# Designing a minibinder for a YkgJ family protein

The target is the YkgJ family cysteine cluster protein from Fervidicoccus fontis.

Target sequence: MFKFNCLLCGAVCCTFKSEEESPLVFPWEKRRLERLNKSSMFEPYIIYKINNEEIGVLMYRWKIEGRCLFLNREGRCTIHNSKPLSCKMFPLIIGLDDFTLRVSADCEVVKNHINDLETSDPKSSFPAEYPHAMKVFELIIKYDREAKKKGWNREIFKKEYSAHRIIDIDNLIKI

Starting binder sequence: MSEREEKRKDLIELLEAAEEMLEETSDNSSKNKKPPIYPYNYGLNRRKGLEDLIEMLREKLDKEFN

Folding the sequences together gives this model.
Amino acid sequence: MFKFNCLLCGAVCCTFKSEEESPLVFPWEKRRLERLNKSSMFEPYIIYKINNEEIGVLMYRWKIEGRCLFLNREGRCTIHNSKPLSCKMFPLIIGLDDFTLRVSADCEVVKNHINDLETSDPKSSFPAEYPHAMKVFELIIKYDREAKKKGWNREIFKKEYSAHRIIDIDNLIKI
Amino acid sequence: MSEREEKRKDLIELLEAAEEMLEETSDNSSKNKKPPIYPYNYGLNRRKGLEDLIEMLREKLDKEFN
Repeated sequence: MFKFNCLLCGAVCCTFKSEEESPLVFPWEKRRLERLNKSSMFEPYIIYKINNEEIGVLMYRWKIEGRCLFLNREGRCTIHNSKPLSCKMFPLIIGLDDFTLRVSADCEVVKNHINDLETSDPKSSFPAEYPHAMKVFELIIKYDREAKKKGWNREIFKKEYSAHRIIDIDNLIKI
Repeated sequence: MSEREEKRKDLIELLEAAEEMLEETSDNSSKNKKPPIYPYNYGLNRRKGLEDLIEMLREKLDKEFN
């Protein structure tokens, strides 16, 4: 039975071929990353439309092209203990449009064990990463429930919202 | 209400919210759809994310509060 163990294959999980594959982060994670490196770039991704002038941001896309700012020359993450949940749960990834749990084939260990993974349970195969993925689901659900009570619907950020005032969701909803 | 009772209530509310969200994402048209394939990843596409959370919360409720 396959059990994932990441042996610090840092270059793959911290090297991105496009912004679309960049990690999603919660607002408090974005603020932490900004404090650690001011060159960190983010754009709103999952939002709630509050009114005609304001949006609340649940998750940002951490804009990384190519090599992550925190990847050192030895291929190790310099912020290992402070990684966002999306990085802690890698190679598990979440389809936010359908709430599926998926496994990234960008990971060399995953590629080498695809056949085993098709018949195994993600909880058993990724014991270190799985709790982090569940925490992301938990946080999304908690904020989404409170947003529904306020009449706010979850949306993907669009160009038409670029003029809206941006408010981090944890300043609007306490969970 | 005691701290233990508040924690139990919080778990029940989370479980109910997760169940509601799972129901909202399900429909007949999605039963036969292939999962989407993203350009930079390949692997198992599973609709177990919410179901796994629900199962974990039910187990936690049973073990810690029954």

All structures and changes in binding described here are computed predictions, and none has been checked by measurement.

## The first helix and the strand

The first design carries A17T in the binder's first helix, and predicted affinity stays about where it was. A17 rests against target R145, and the larger threonine also reaches target I141. Nearby, binder D10 and E13 gain salt bridges to target R145 and K149. The added contacts bring no clear benefit, so the starting sequence remains the parent, the best design so far and the basis for the next.

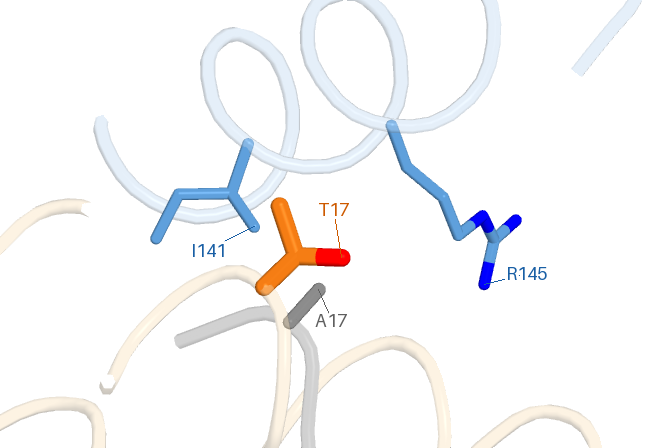
A17T beside target I141 and R145, with the old side chain gray, the new one orange and target residues blue. The close-ups each come from a single predicted structure, whose polar contacts are dashed; the description keeps to bonds found in a majority of the models.

G43L, in the binder's strand, is predicted to be favorable. Glycine only grazes target V103, whereas leucine lies against T100 and R102 on a target strand. The binder shifts: its Y40 gains a backbone hydrogen bond with target A105, while its L50 leaves target F99 and I141. Leucine probably helps by covering the nonpolar parts of threonine and arginine, which glycine has no side chain to reach. This design becomes the parent.

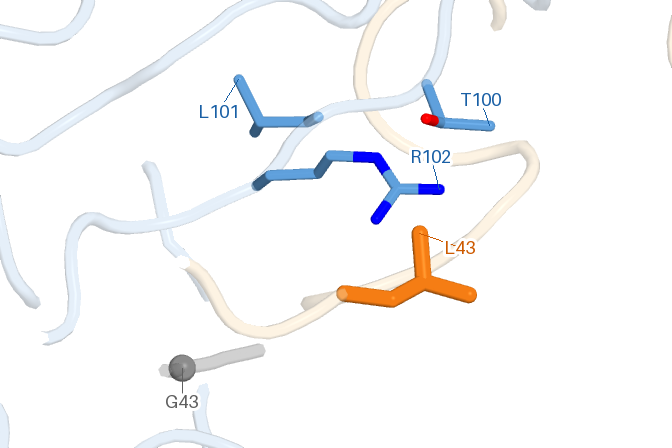
G43L with target T100, L101 and R102, the old binder laid onto the new pose.

Modeling suggests that with Y40L, also in the strand, the binder loses affinity. Tyrosine touches target E21 and bonds through its backbone to target A105; leucine instead meets target I93 and S104 in a shifted pose. Binder N41 also loses a hydrogen bond to target R102. The new packing may not repay the lost polar contacts, and Y40 is kept.

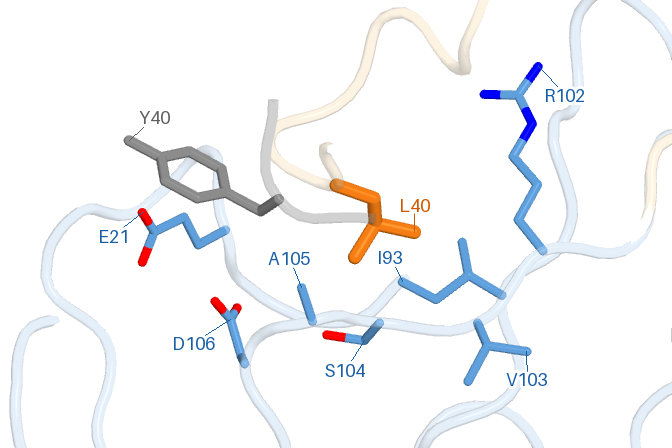
Y40L among target E21, I93 and R102 through D106.

## The helical faces and their neighbors

Predicted binding strength for the A18F variant is far lower than for the parent. A18, in the first helix, lies at the edge of contact with target I141, and with phenylalanine the binder has no reliable placement. A plausible reading is that the ring is too large for this space. Alanine stays.

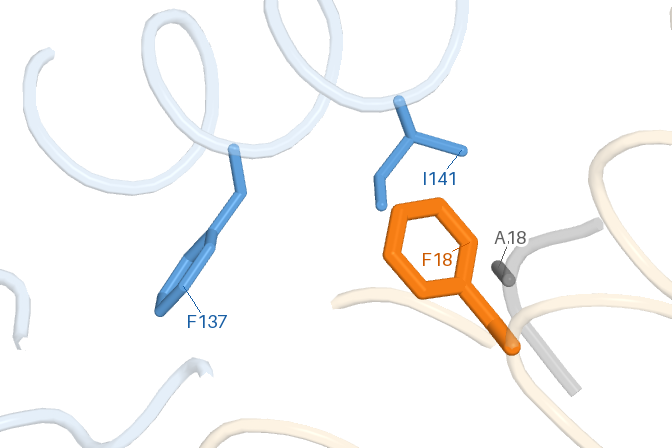
A18F near target F137 and I141.

Together, R46K and L50N in the second helix bring predicted binding down. In the parent, R46 brushes target F99 and T100, and L50 sits against target F137. The variant cannot be placed with confidence, so its contacts are unknown. Polar asparagine would be a poor substitute for leucine beside an aromatic ring, but its effect cannot be separated from that of R46K. Neither is kept.

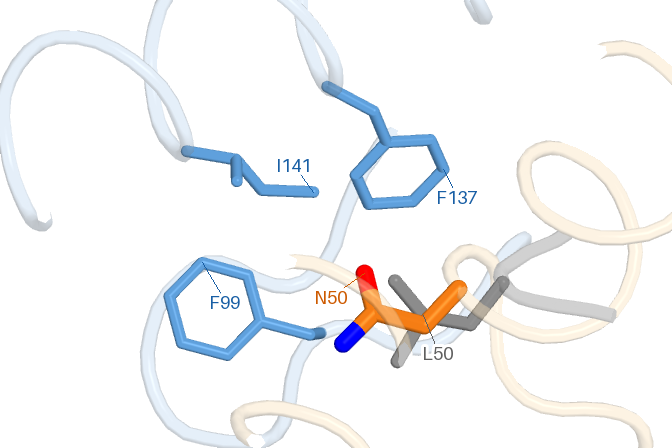
L50N near target F99, F137 and I141.

With K60R, farther along the second helix, predicted affinity rises. Lysine has no lasting contact with the target, while arginine forms a salt bridge to target E138. Binder L14 also comes to rest on that glutamate. Since the charge is unchanged, the gain probably reflects arginine's longer reach and its ability to offer a carboxylate paired hydrogen bonds. K60R is carried forward.

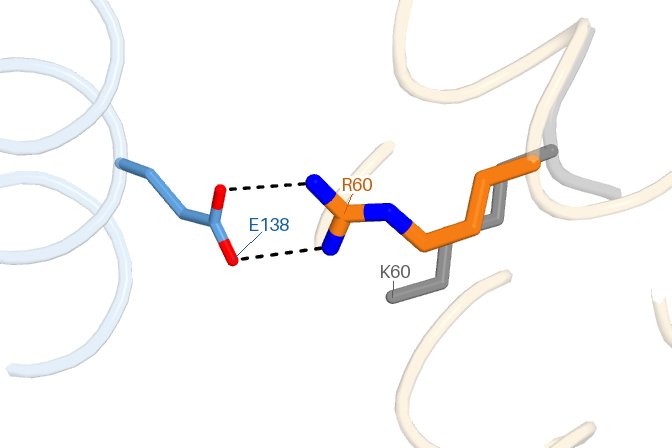
K60R beside target E138.

The combination of Y38F, Y42V and K48E is predicted to be strongly unfavorable. In the parent, loop residue Y38 has no stable target partner. Y42 pairs its backbone with target V103 and nestles among target V103, A105, V110 and I114, while K48 in the second helix forms a salt bridge to target D121.

No dependable pose emerges for the variant. Valine may leave the hydrophobic patch underfilled, and glutamate may repel target D121, but neither idea is tested alone. The parent stands.

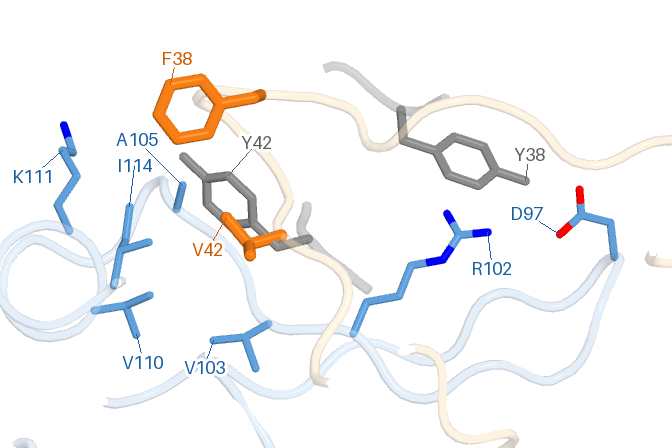
Y42V and Y38F with target residues including R102, V103, A105, V110 and I114.

Modeling suggests that with L14V and G49V, one in each helix, the binder gains affinity. L14 touches target E138, I141 and K142, of which the shorter valine keeps only K142. G49 merely skims the surface, whereas V49 settles against target F99, T100 and F137. The pose shifts, and binder Y40 trades its backbone bond to target A105 for packing on target I93, R102 and S104.

Filling space beside the phenylalanines is an attractive explanation, although the result belongs to the pair. Both substitutions enter the parent.

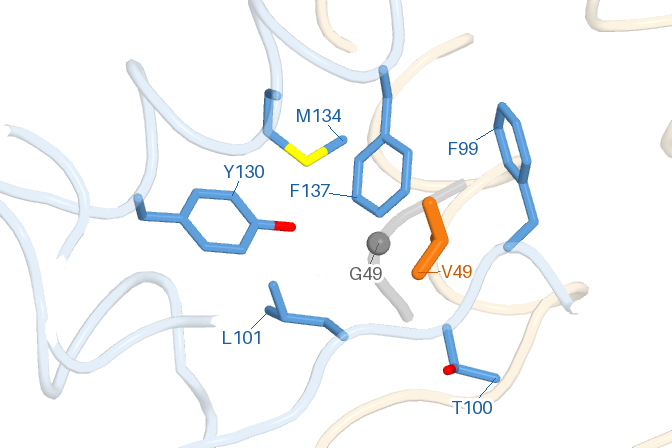
G49V among target F99, T100, L101, Y130, M134 and F137.

Computed binding strength for the design with E13W, L50V and D52I is far below the parent's. In the first helix, E13 sits near the like charge of target E146, and tryptophan replaces this with packing on target R145, E146 and K149. In the second, V50 keeps leucine's contact with target F99, but I52 loses aspartate's hydrogen bond to target Y130 and hardly reaches the surface. That loss may contribute, though the other substitutions could share the cost. All are discarded.

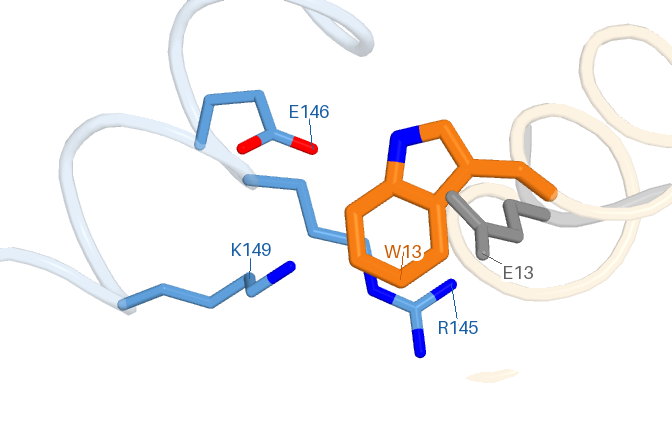
E13W beside target R145, E146 and K149.

## The loops and the strand

S26I, in the loop after the first helix, sends predicted binding down. Neither serine nor isoleucine holds a target contact. The pose shifts, and binder Y40 returns to target E21 and A105, leaving target I93, R102 and S104. Local contacts do not explain the decline, and S26 stays.

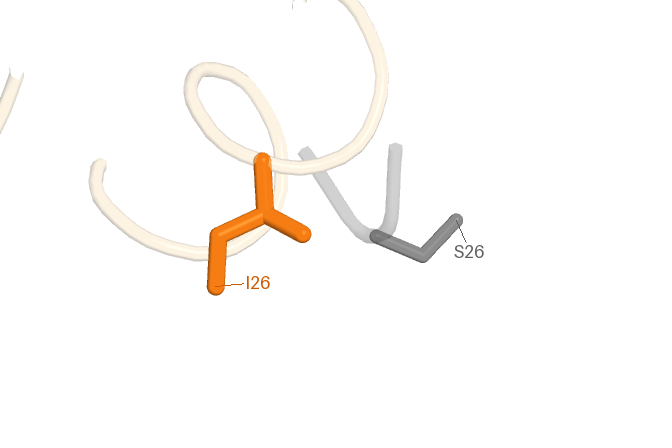
S26I, the old binder laid onto the new pose, with no target residue close enough to draw.

With Y40R, modeled affinity is essentially unchanged. Tyrosine lies against target I93, R102 and S104, whereas arginine touches target E118. One contact patch may compensate for the other, although the earlier Y40L result shows that not every exchange here is neutral. The parent keeps Y40.

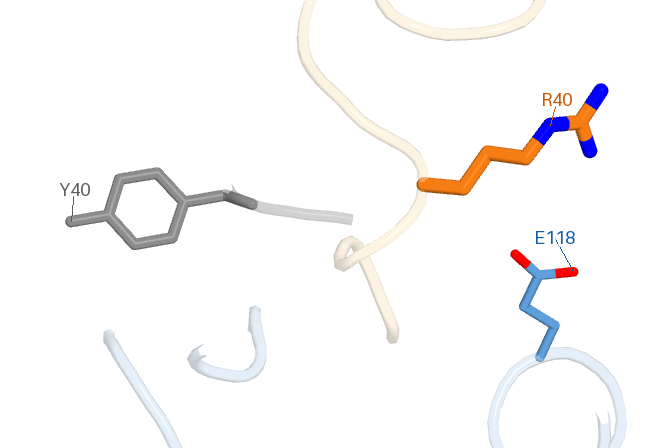
Y40R with target E118, the old binder laid onto the new pose.

N32L, Y42I and N45S together have no clear predicted effect. In the loops, position 32 remains without a stable target contact, and position 45 still only brushes target F99 and T100. Y42 now rests on target T100, and isoleucine preserves that contact while adding target R102. The similar packing may explain the tie, and none is adopted.

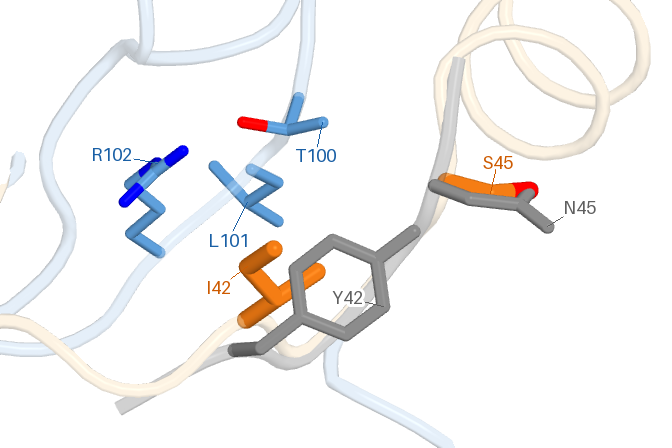
Y42I and N45S near target T100, L101 and R102.

## Along the helices

Modeling suggests that with K63R the binder retains its affinity. Neither side chain at this end of the second helix engages the target consistently. The same exchange is favorable at position 60, presumably because arginine finds an acidic partner there. K63 stays.

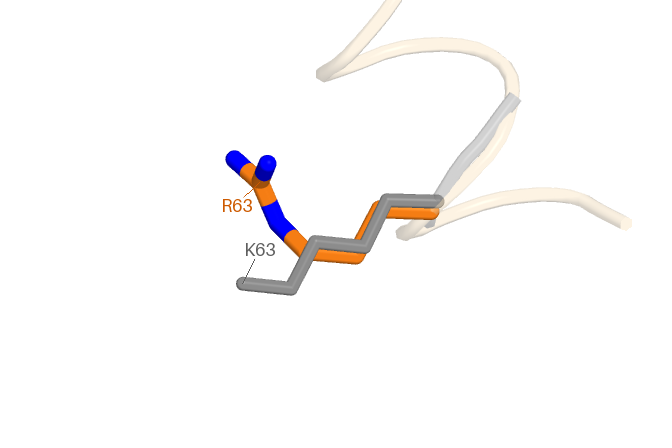
K63R, with no target residue close enough to draw.

Predicted binding strength with K34M, D52H and L57F is higher than for the parent. Loop position 34 has no lasting target contact before or after. In the second helix, histidine preserves aspartate's hydrogen bond to target Y130, and F57 lies against target E138, which leucine scarcely reaches. Binder V14 also gains contact with target I141. Fuller packing with the hydrogen bond intact could explain the gain, but no single substitution can be credited. All three are carried forward.

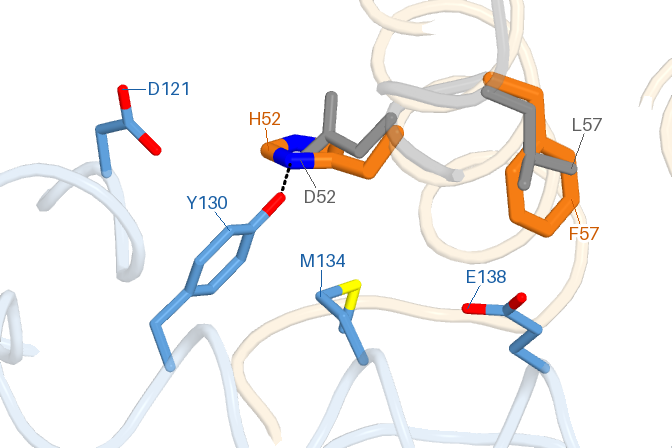
D52H and L57F with target D121, Y130, M134 and E138.

A17T, tried again on this parent, leaves predicted binding flat. Alanine only skims target I141 and R145, while threonine makes firmer contact with I141. Binder D10 gains salt bridges to target K142 and R145. Once more the extra contacts yield no clear advantage, and alanine is retained.

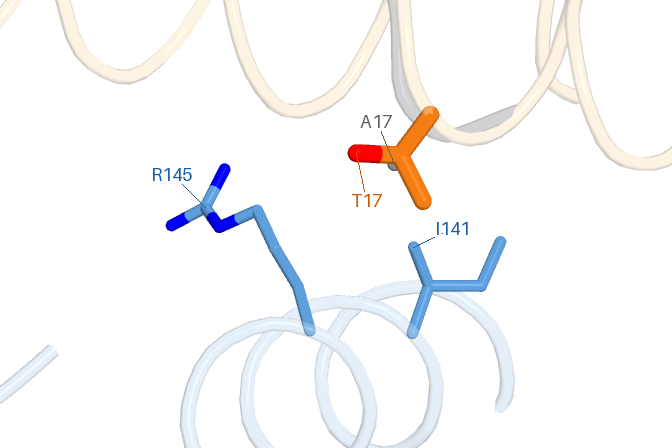
A17T on the later parent, beside target I141 and R145.

## The interface as a whole

The best design carries L14V, K34M, G43L, G49V, D52H, L57F and K60R. It is predicted to bind far better than the starting binder, and its interface is modeled with confidence.

Final binder sequence: MSEREEKRKDLIEVLEAAEEMLEETSDNSSKNKMPPIYPYNYLLNRRKVLEHLIEMFRERLDKEFN

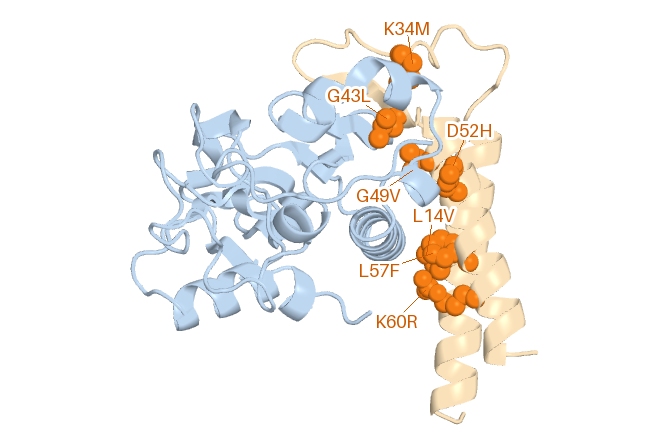
The final complex, with the target pale blue, the binder pale orange and side chains that differ from the start as orange spheres.

The predictions favor a binder that pairs a strand with the target and covers the neighboring hydrophobic surface with helices. Binder N41, L43 and L44 supply backbone hydrogen bonds to the target strand at L101 and V103, with leucine preferred over glycine at 43. Nonpolar side chains at binder positions 21, 49, 50 and 53 surround target F99, while V14 and M56 extend the cover to target I141 and M134.

Alongside this patch, the favored design has a side chain at 52 that can hydrogen bond to target Y130. It meets target E138 with a phenylalanine at 57 and an arginine at 60, where lysine does less well.

The predictions argue against a bulky ring at binder position 18, leucine at 40 and isoleucine at 26. More tentatively, since the evidence comes from combined substitutions, they discourage a polar residue at 50, a nonpolar one at 52, valine at 42 and a negative charge at 48.